Nanobody design against a bacterial 4-oxalocrotonate tautomerase-like domain-containing protein

Target sequence: MPYINIRLGDALSNAQKDQLYQKTTLFMNTIMGKRREVTVVHIQESKSYQWATNGLTLTDEDPVGVFVDIKVTERTNTPEEKAEMISQTVKMLEDVVGTIQEACYVIIDDIPANSWGYNGKTQSARASSTL

Starting nanobody, numbered sequentially along the chain: EVQLVESGGGLVQPGGSLTLSCAASGFIFELSPMAWYRQAPGKKRELVAGIAPNGFPIYMDSVKGRFTISRDNAKNSVYLQMNSLRAEDTAVYYCATVQLIGGEDRLVWGQGTLVTVSS

This is the structural model for those sequences.
Amino acid sequence: MPYINIRLGDALSNAQKDQLYQKTTLFMNTIMGKRREVTVVHIQESKSYQWATNGLTLTDEDPVGVFVDIKVTERTNTPEEKAEMISQTVKMLEDVVGTIQEACYVIIDDIPANSWGYNGKTQSARASSTL
Amino acid sequence: EVQLVESGGGLVQPGGSLTLSCAASGFIFELSPMAWYRQAPGKKRELVAGIAPNGFPIYMDSVKGRFTISRDNAKNSVYLQMNSLRAEDTAVYYCATVQLIGGEDRLVWGQGTLVTVSS
Repeated sequence: MPYINIRLGDALSNAQKDQLYQKTTLFMNTIMGKRREVTVVHIQESKSYQWATNGLTLTDEDPVGVFVDIKVTERTNTPEEKAEMISQTVKMLEDVVGTIQEACYVIIDDIPANSWGYNGKTQSARASSTL
Repeated sequence: EVQLVESGGGLVQPGGSLTLSCAASGFIFELSPMAWYRQAPGKKRELVAGIAPNGFPIYMDSVKGRFTISRDNAKNSVYLQMNSLRAEDTAVYYCATVQLIGGEDRLVWGQGTLVTVSS
């Protein structure tokens, strides 16, 4: 049920992508309490010059531009869990990618349970299921 | 029913070593990530280490290089090897996994095992 989009202003090797897929999925499980089997991670690579900080276009020699968007169901995570996930996501990116922009945003977007779902069912419908 | 039973805690001197074990039952262990958490007196419960079904591990910075998480899927067990123990490692250690309960993902915990690092 979590969807994670990792956007970067650089190209990654297959090994780097694999590290990001595995670490992100495991952090979502161990920190955010989300099942791995419905955790979706999508990496979007782009050119450095499609990113700007302080109004200036990034070059290949600048720290890498990064944006992470995490979608979860509203009221399923505490502020403390979210803070830890944000911190570990940035550390993971530094470890796998190298030097990244200080202005690296990680957004945890709380989605109302009736406004999203997977495999054709809302999260609210899944939460009201009996054993 | 899901059961997680931690063992191996005890009193150990600073610089010492200890191995924690967690026996798991009531779910498909080989398909489930596992984690160790700890809670020191007056502190919030915190993640220590996690391990994917295929053995891929993660560690929090405070324990990286000193602790090793491992699993034995044939024995439905997860382990935490703790080396170079420090006073700040004193805590109750919990084994945990995520399960689907009542249509929602929930973190399920064991009873915990106490580790005391003291001279």

All structures and effects on binding described here are computed predictions, not measurements.

1. The first trial is E104->R in the binder's CDR3, where the glutamate only grazes target A127. The replacement is predicted to be severely damaging, and the starting design remains the incumbent. The variant has no reliable modelled pose. Reversing the charge may be unfavorable in a loop that lies against target R35, though the faint original contact does not explain so large a loss.

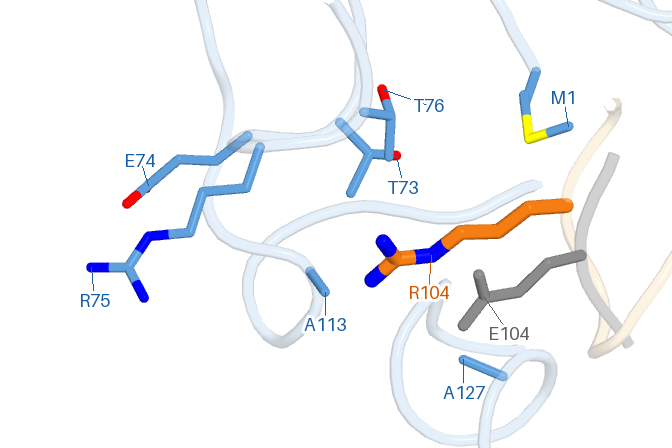
E104->R overlaid on the incumbent's pose, with the old side chain gray, the new one orange and target residues, including M1, R75 and A127, blue. Dashes in these pictures mark polar contacts in a single prediction; some don't hold up in repeat predictions, and the text doesn't count them.

2. R106->E reverses the charge of a CDR3 residue that has no persistent contact with the target. The variant is a far poorer predicted binder and is dropped. It cannot be placed on the target with confidence, and the contacts offer no explanation. The arginine may help to shape its own loop.

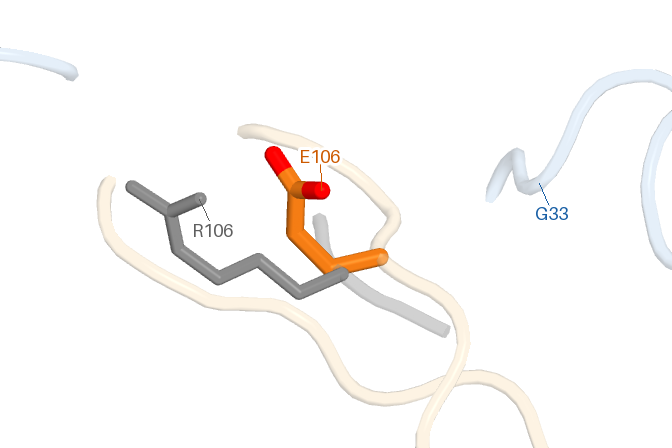
R106->E overlaid on the incumbent's pose, near target G33.

3. In CDR1, L31->K replaces a leucine that brushes target R36. This is predicted to be neutral, so the incumbent keeps L31. The lysine makes only glancing contact with target R36 and E37, which suggests that it sits too far out at the rim for its charge to matter much.

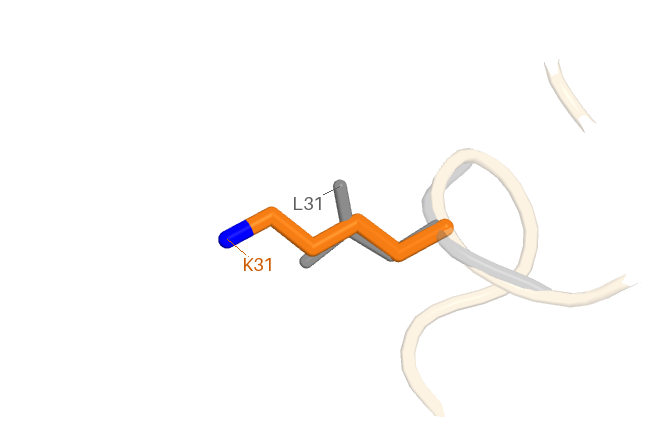
L31->K, with no target residue close enough to be drawn.

4. I58->L alters a CDR2 residue that rests against L26 and F27 on a target helix. The variant is predicted to bind more weakly, and I58 stays. Leucine reaches the same residues, but binder F56 loses its contacts with target Q19 and Q22 and picks up L26. The different branching may disturb the fit of the nearby aromatic ring.

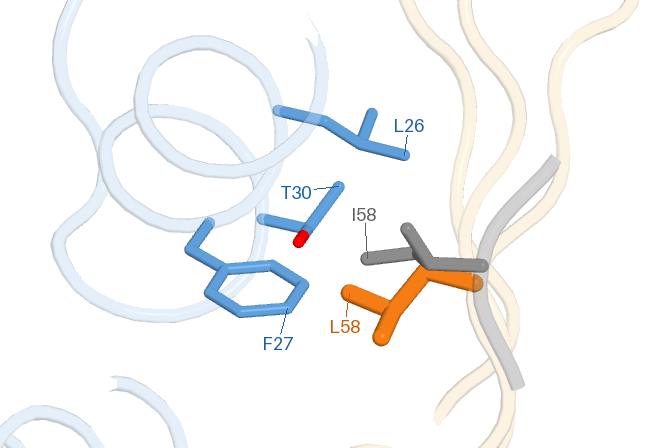
I58->L beside target L26, F27 and T30.

5. L100->K puts a lysine in CDR3 where leucine lies against target R35. It is predicted to destabilize the complex greatly and is not kept. No dependable binding pose emerges. A likely reason is that a positive charge beside the arginine trades nonpolar packing for repulsion.

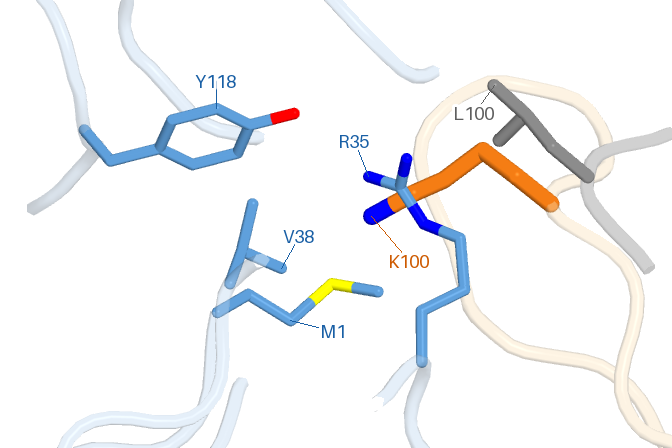
L100->K overlaid on the incumbent's pose, with target M1, R35, V38 and Y118.

6. L100->Y exchanges the same leucine, a packing partner of target R35, for an aromatic residue. The replacement is predicted to be tolerated but brings no gain, leaving the incumbent unchanged. Tyrosine also rests on target R35. Taken with trial 5, this suggests that an uncharged packing surface matters more here than its exact shape.

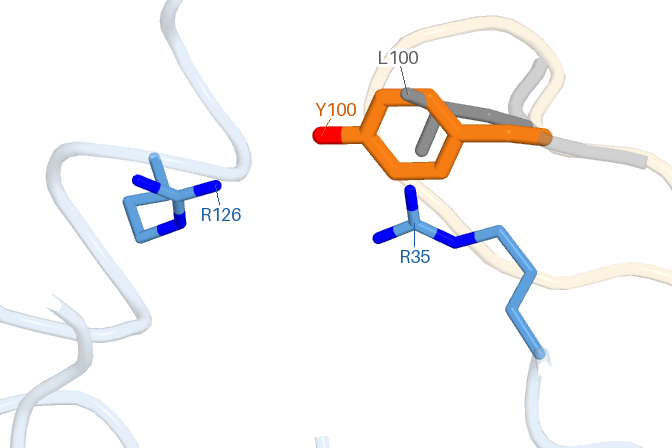
L100->Y beside target R35 and R126.

7. A52->Y enlarges a CDR2 side chain that sits against target L26. Predicted binding is much weaker, and the alanine is retained. The variant finds no convincing position on the target, probably because the space between CDR2 and the helix holds a methyl group but not a phenol ring.

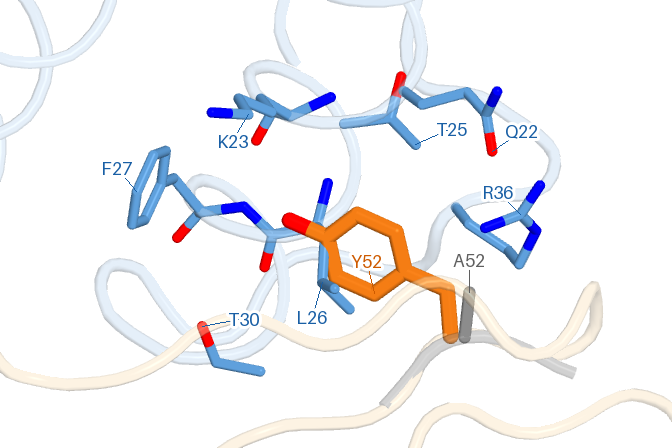
A52->Y overlaid on the incumbent's pose, with target residues including Q22, T25, L26 and R36.

8. P57->A removes a CDR2 proline that is in marginal contact with target L26. The variant is a better predicted binder and becomes the incumbent. Alanine touches target L26 just as lightly, so the contacts do not account for the gain. Freeing the backbone from the proline ring may let the flanking binder residues F56 and I58 settle more comfortably.

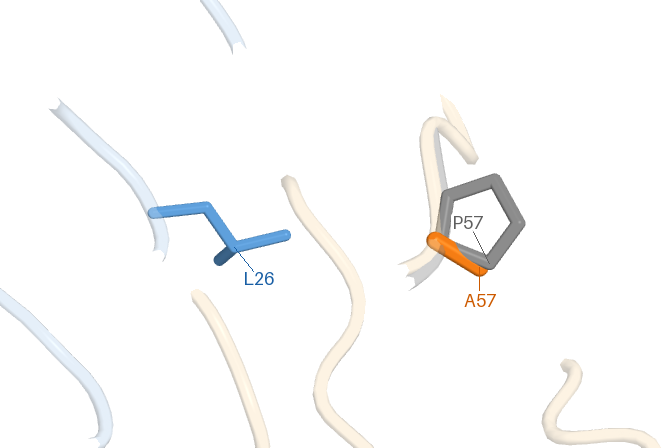
P57->A beside target L26.

9. D105->Q changes a CDR3 aspartate that contacts target M1 and R35, forming both a salt bridge with R35 and a hydrogen bond to its backbone. The replacement is predicted to be strongly deleterious and is discarded. No trustworthy pose is obtained. Glutamine cannot supply the charge for the salt bridge, and its extra length may also spoil the hydrogen bond.

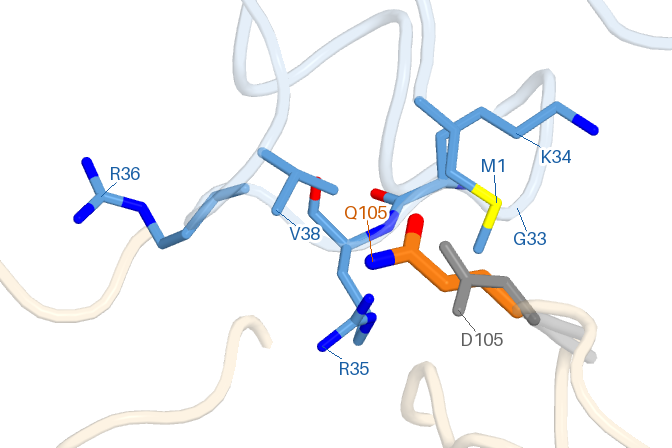
D105->Q overlaid on the incumbent's pose, with target residues including M1, K34, R35 and R36.

10. G103->A adds a methyl group in CDR3, where glycine skims target R126, A127 and T130. This is predicted to destabilize the complex, so G103 stays. The alanine does make firmer contact with target A127, but that evidently does not compensate. The loop may need a backbone conformation that glycine adopts more easily.

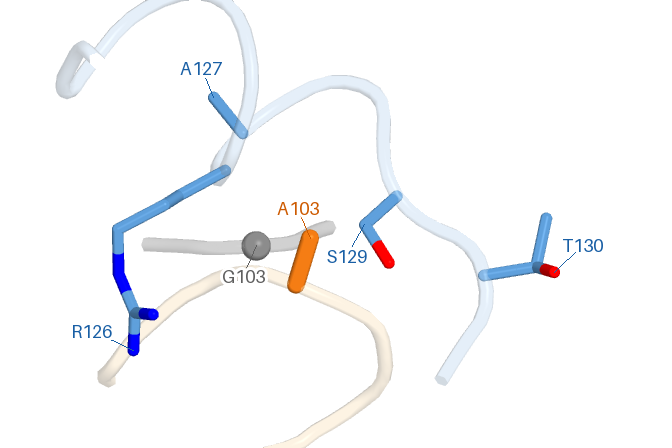
G103->A beside target R126, A127, S129 and T130.

11. L31->R returns to the CDR1 leucine that lightly touches target R36. The variant is a poorer predicted binder than the incumbent and is set aside. Arginine likewise only grazes target R36, while elsewhere binder A52 loses its packing with target L26, binder N54 its hydrogen bond to target Q22, and binder D61 its packing with target K91. Since lysine is tolerated in trial 3, albeit before P57->A, charge alone is an unlikely cause. The bulkier guanidinium group may nudge the whole binder.

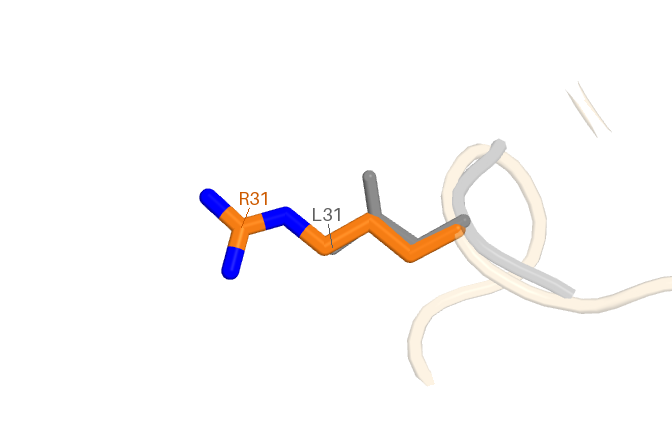
L31->R, with no target residue near enough to appear.

12. G50->R introduces a long, charged side chain in CDR2, at a glycine with slight contact to target L26 and T30. It is predicted to be highly damaging, and the incumbent stands. The modelled complex has no reliable arrangement. Arginine probably lacks room against this partly nonpolar face of the helix, where burying a charge would also be costly.

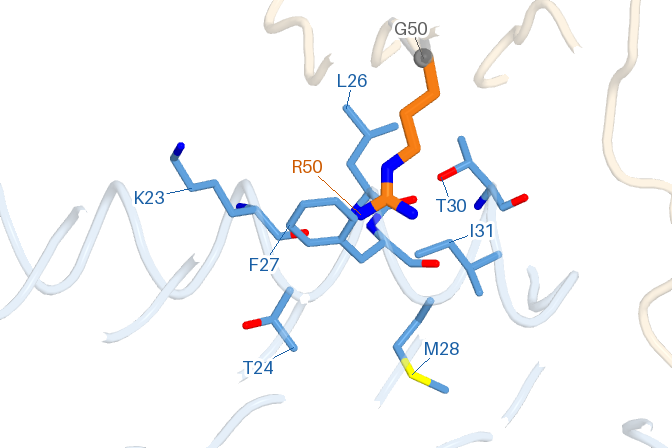
G50->R overlaid on the incumbent's pose, with target residues including L26, F27, T30 and I31.

13. L107->R replaces a CDR3 leucine that makes no consistent contact with the target. The replacement is predicted to be advantageous and joins P57->A in the incumbent. Arginine forms hydrogen bonds to the backbone of target N29 and T30. Its reach and its donor groups probably suit the carbonyl oxygens left available near the end of the helix.

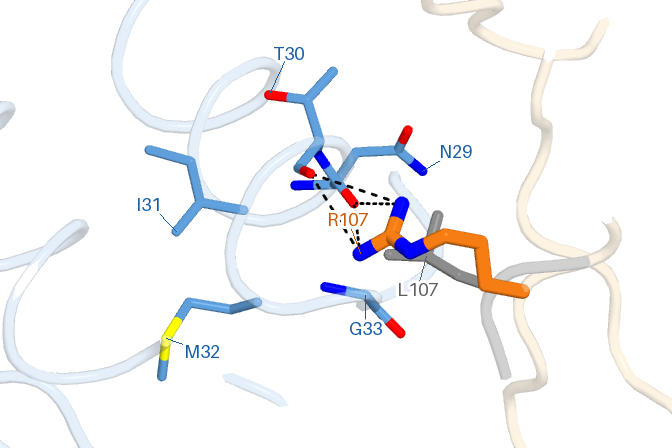
L107->R beside target N29, T30, I31, M32 and G33.

14. P33->D places an acid in CDR1, where proline lies against target N29 and R36. The variant is predicted to bind more tightly and takes over as the incumbent. Aspartate keeps those contacts, reaches target L26, and adds a hydrogen bond to target N29 and a salt bridge with target R36. The gain plausibly comes from giving these polar side chains a partner, which the proline ring cannot do.

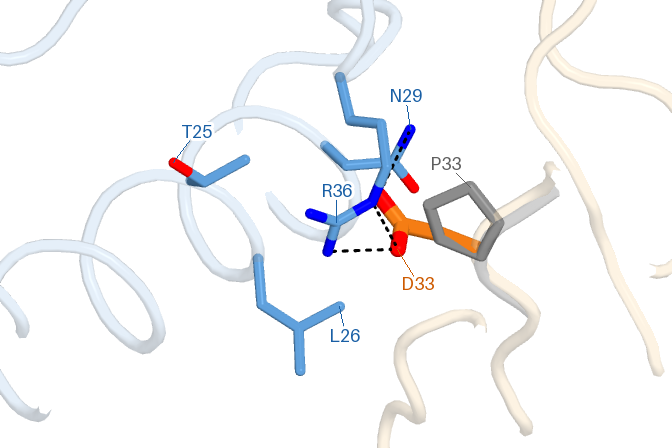
P33->D beside target T25, L26, N29 and R36.

15. I58->L recurs, now on an incumbent carrying P57->A, L107->R and P33->D, with the isoleucine still resting on target L26 and F27. Here it is predicted to be neutral, and I58 is retained. Leucine keeps the same partners, and the shift of binder F56 seen in trial 4 does not appear. The accumulated replacements may make the interface more forgiving, although none can be singled out.

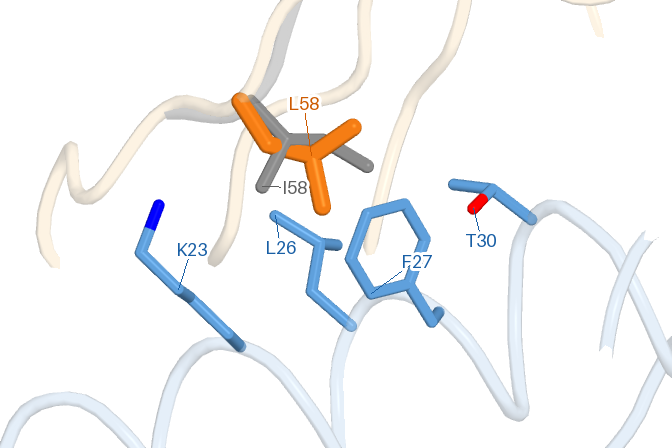
I58->L beside target K23, L26, F27 and T30.

The best design overall combines P33->D, P57->A and L107->R. It is a far better predicted binder than the starting nanobody, and its interface is modelled with confidence.

Final sequence: EVQLVESGGGLVQPGGSLTLSCAASGFIFELSDMAWYRQAPGKKRELVAGIAPNGFAIYMDSVKGRFTISRDNAKNSVYLQMNSLRAEDTAVYYCATVQLIGGEDRRVWGQGTLVTVSS

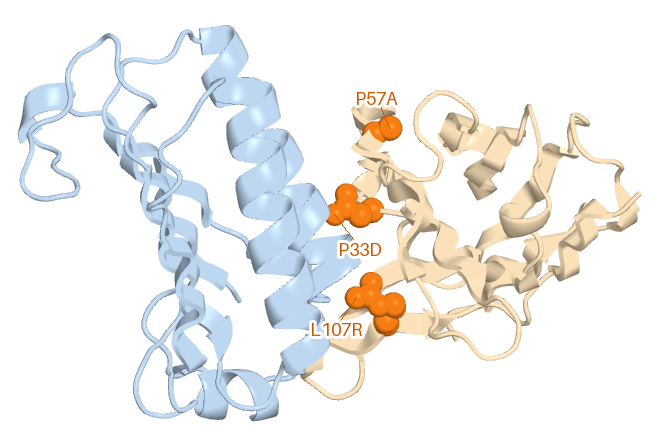
The whole final complex, with the target pale blue, the binder pale orange and the side chains from P33->D, P57->A and L107->R as orange spheres.

Against this target, the predictions favor short acidic side chains facing the loop arginines: binder D105 for target R35, and binder D33 for target R36 and the nearby N29. Binder position 100 calls for an uncharged surface against target R35, with leucine and tyrosine about equal. A long hydrogen-bond donor suits binder position 107, where arginine reaches the backbone of target N29.

Along the target helix from Q19 to T30, the favored design packs with binder F56 and I58, hydrogen-bonds to target Q22 through N54, keeps G50 and A52 small, and has alanine in place of proline at 57. Its framework adds Y37 and L47 against target T30, M60 against target Q88 and a salt bridge from D61 to target K91, although no trial tests these framework positions.

The predictions disfavor large side chains at binder positions 50 and 52, lysine at 100, glutamine at 105 and charge reversal at 104 or 106, and less severely alanine at 103 and arginine at 31. A residue with little or no target contact is therefore not necessarily free to change, since such positions give both gains and some of the largest losses in predicted binding.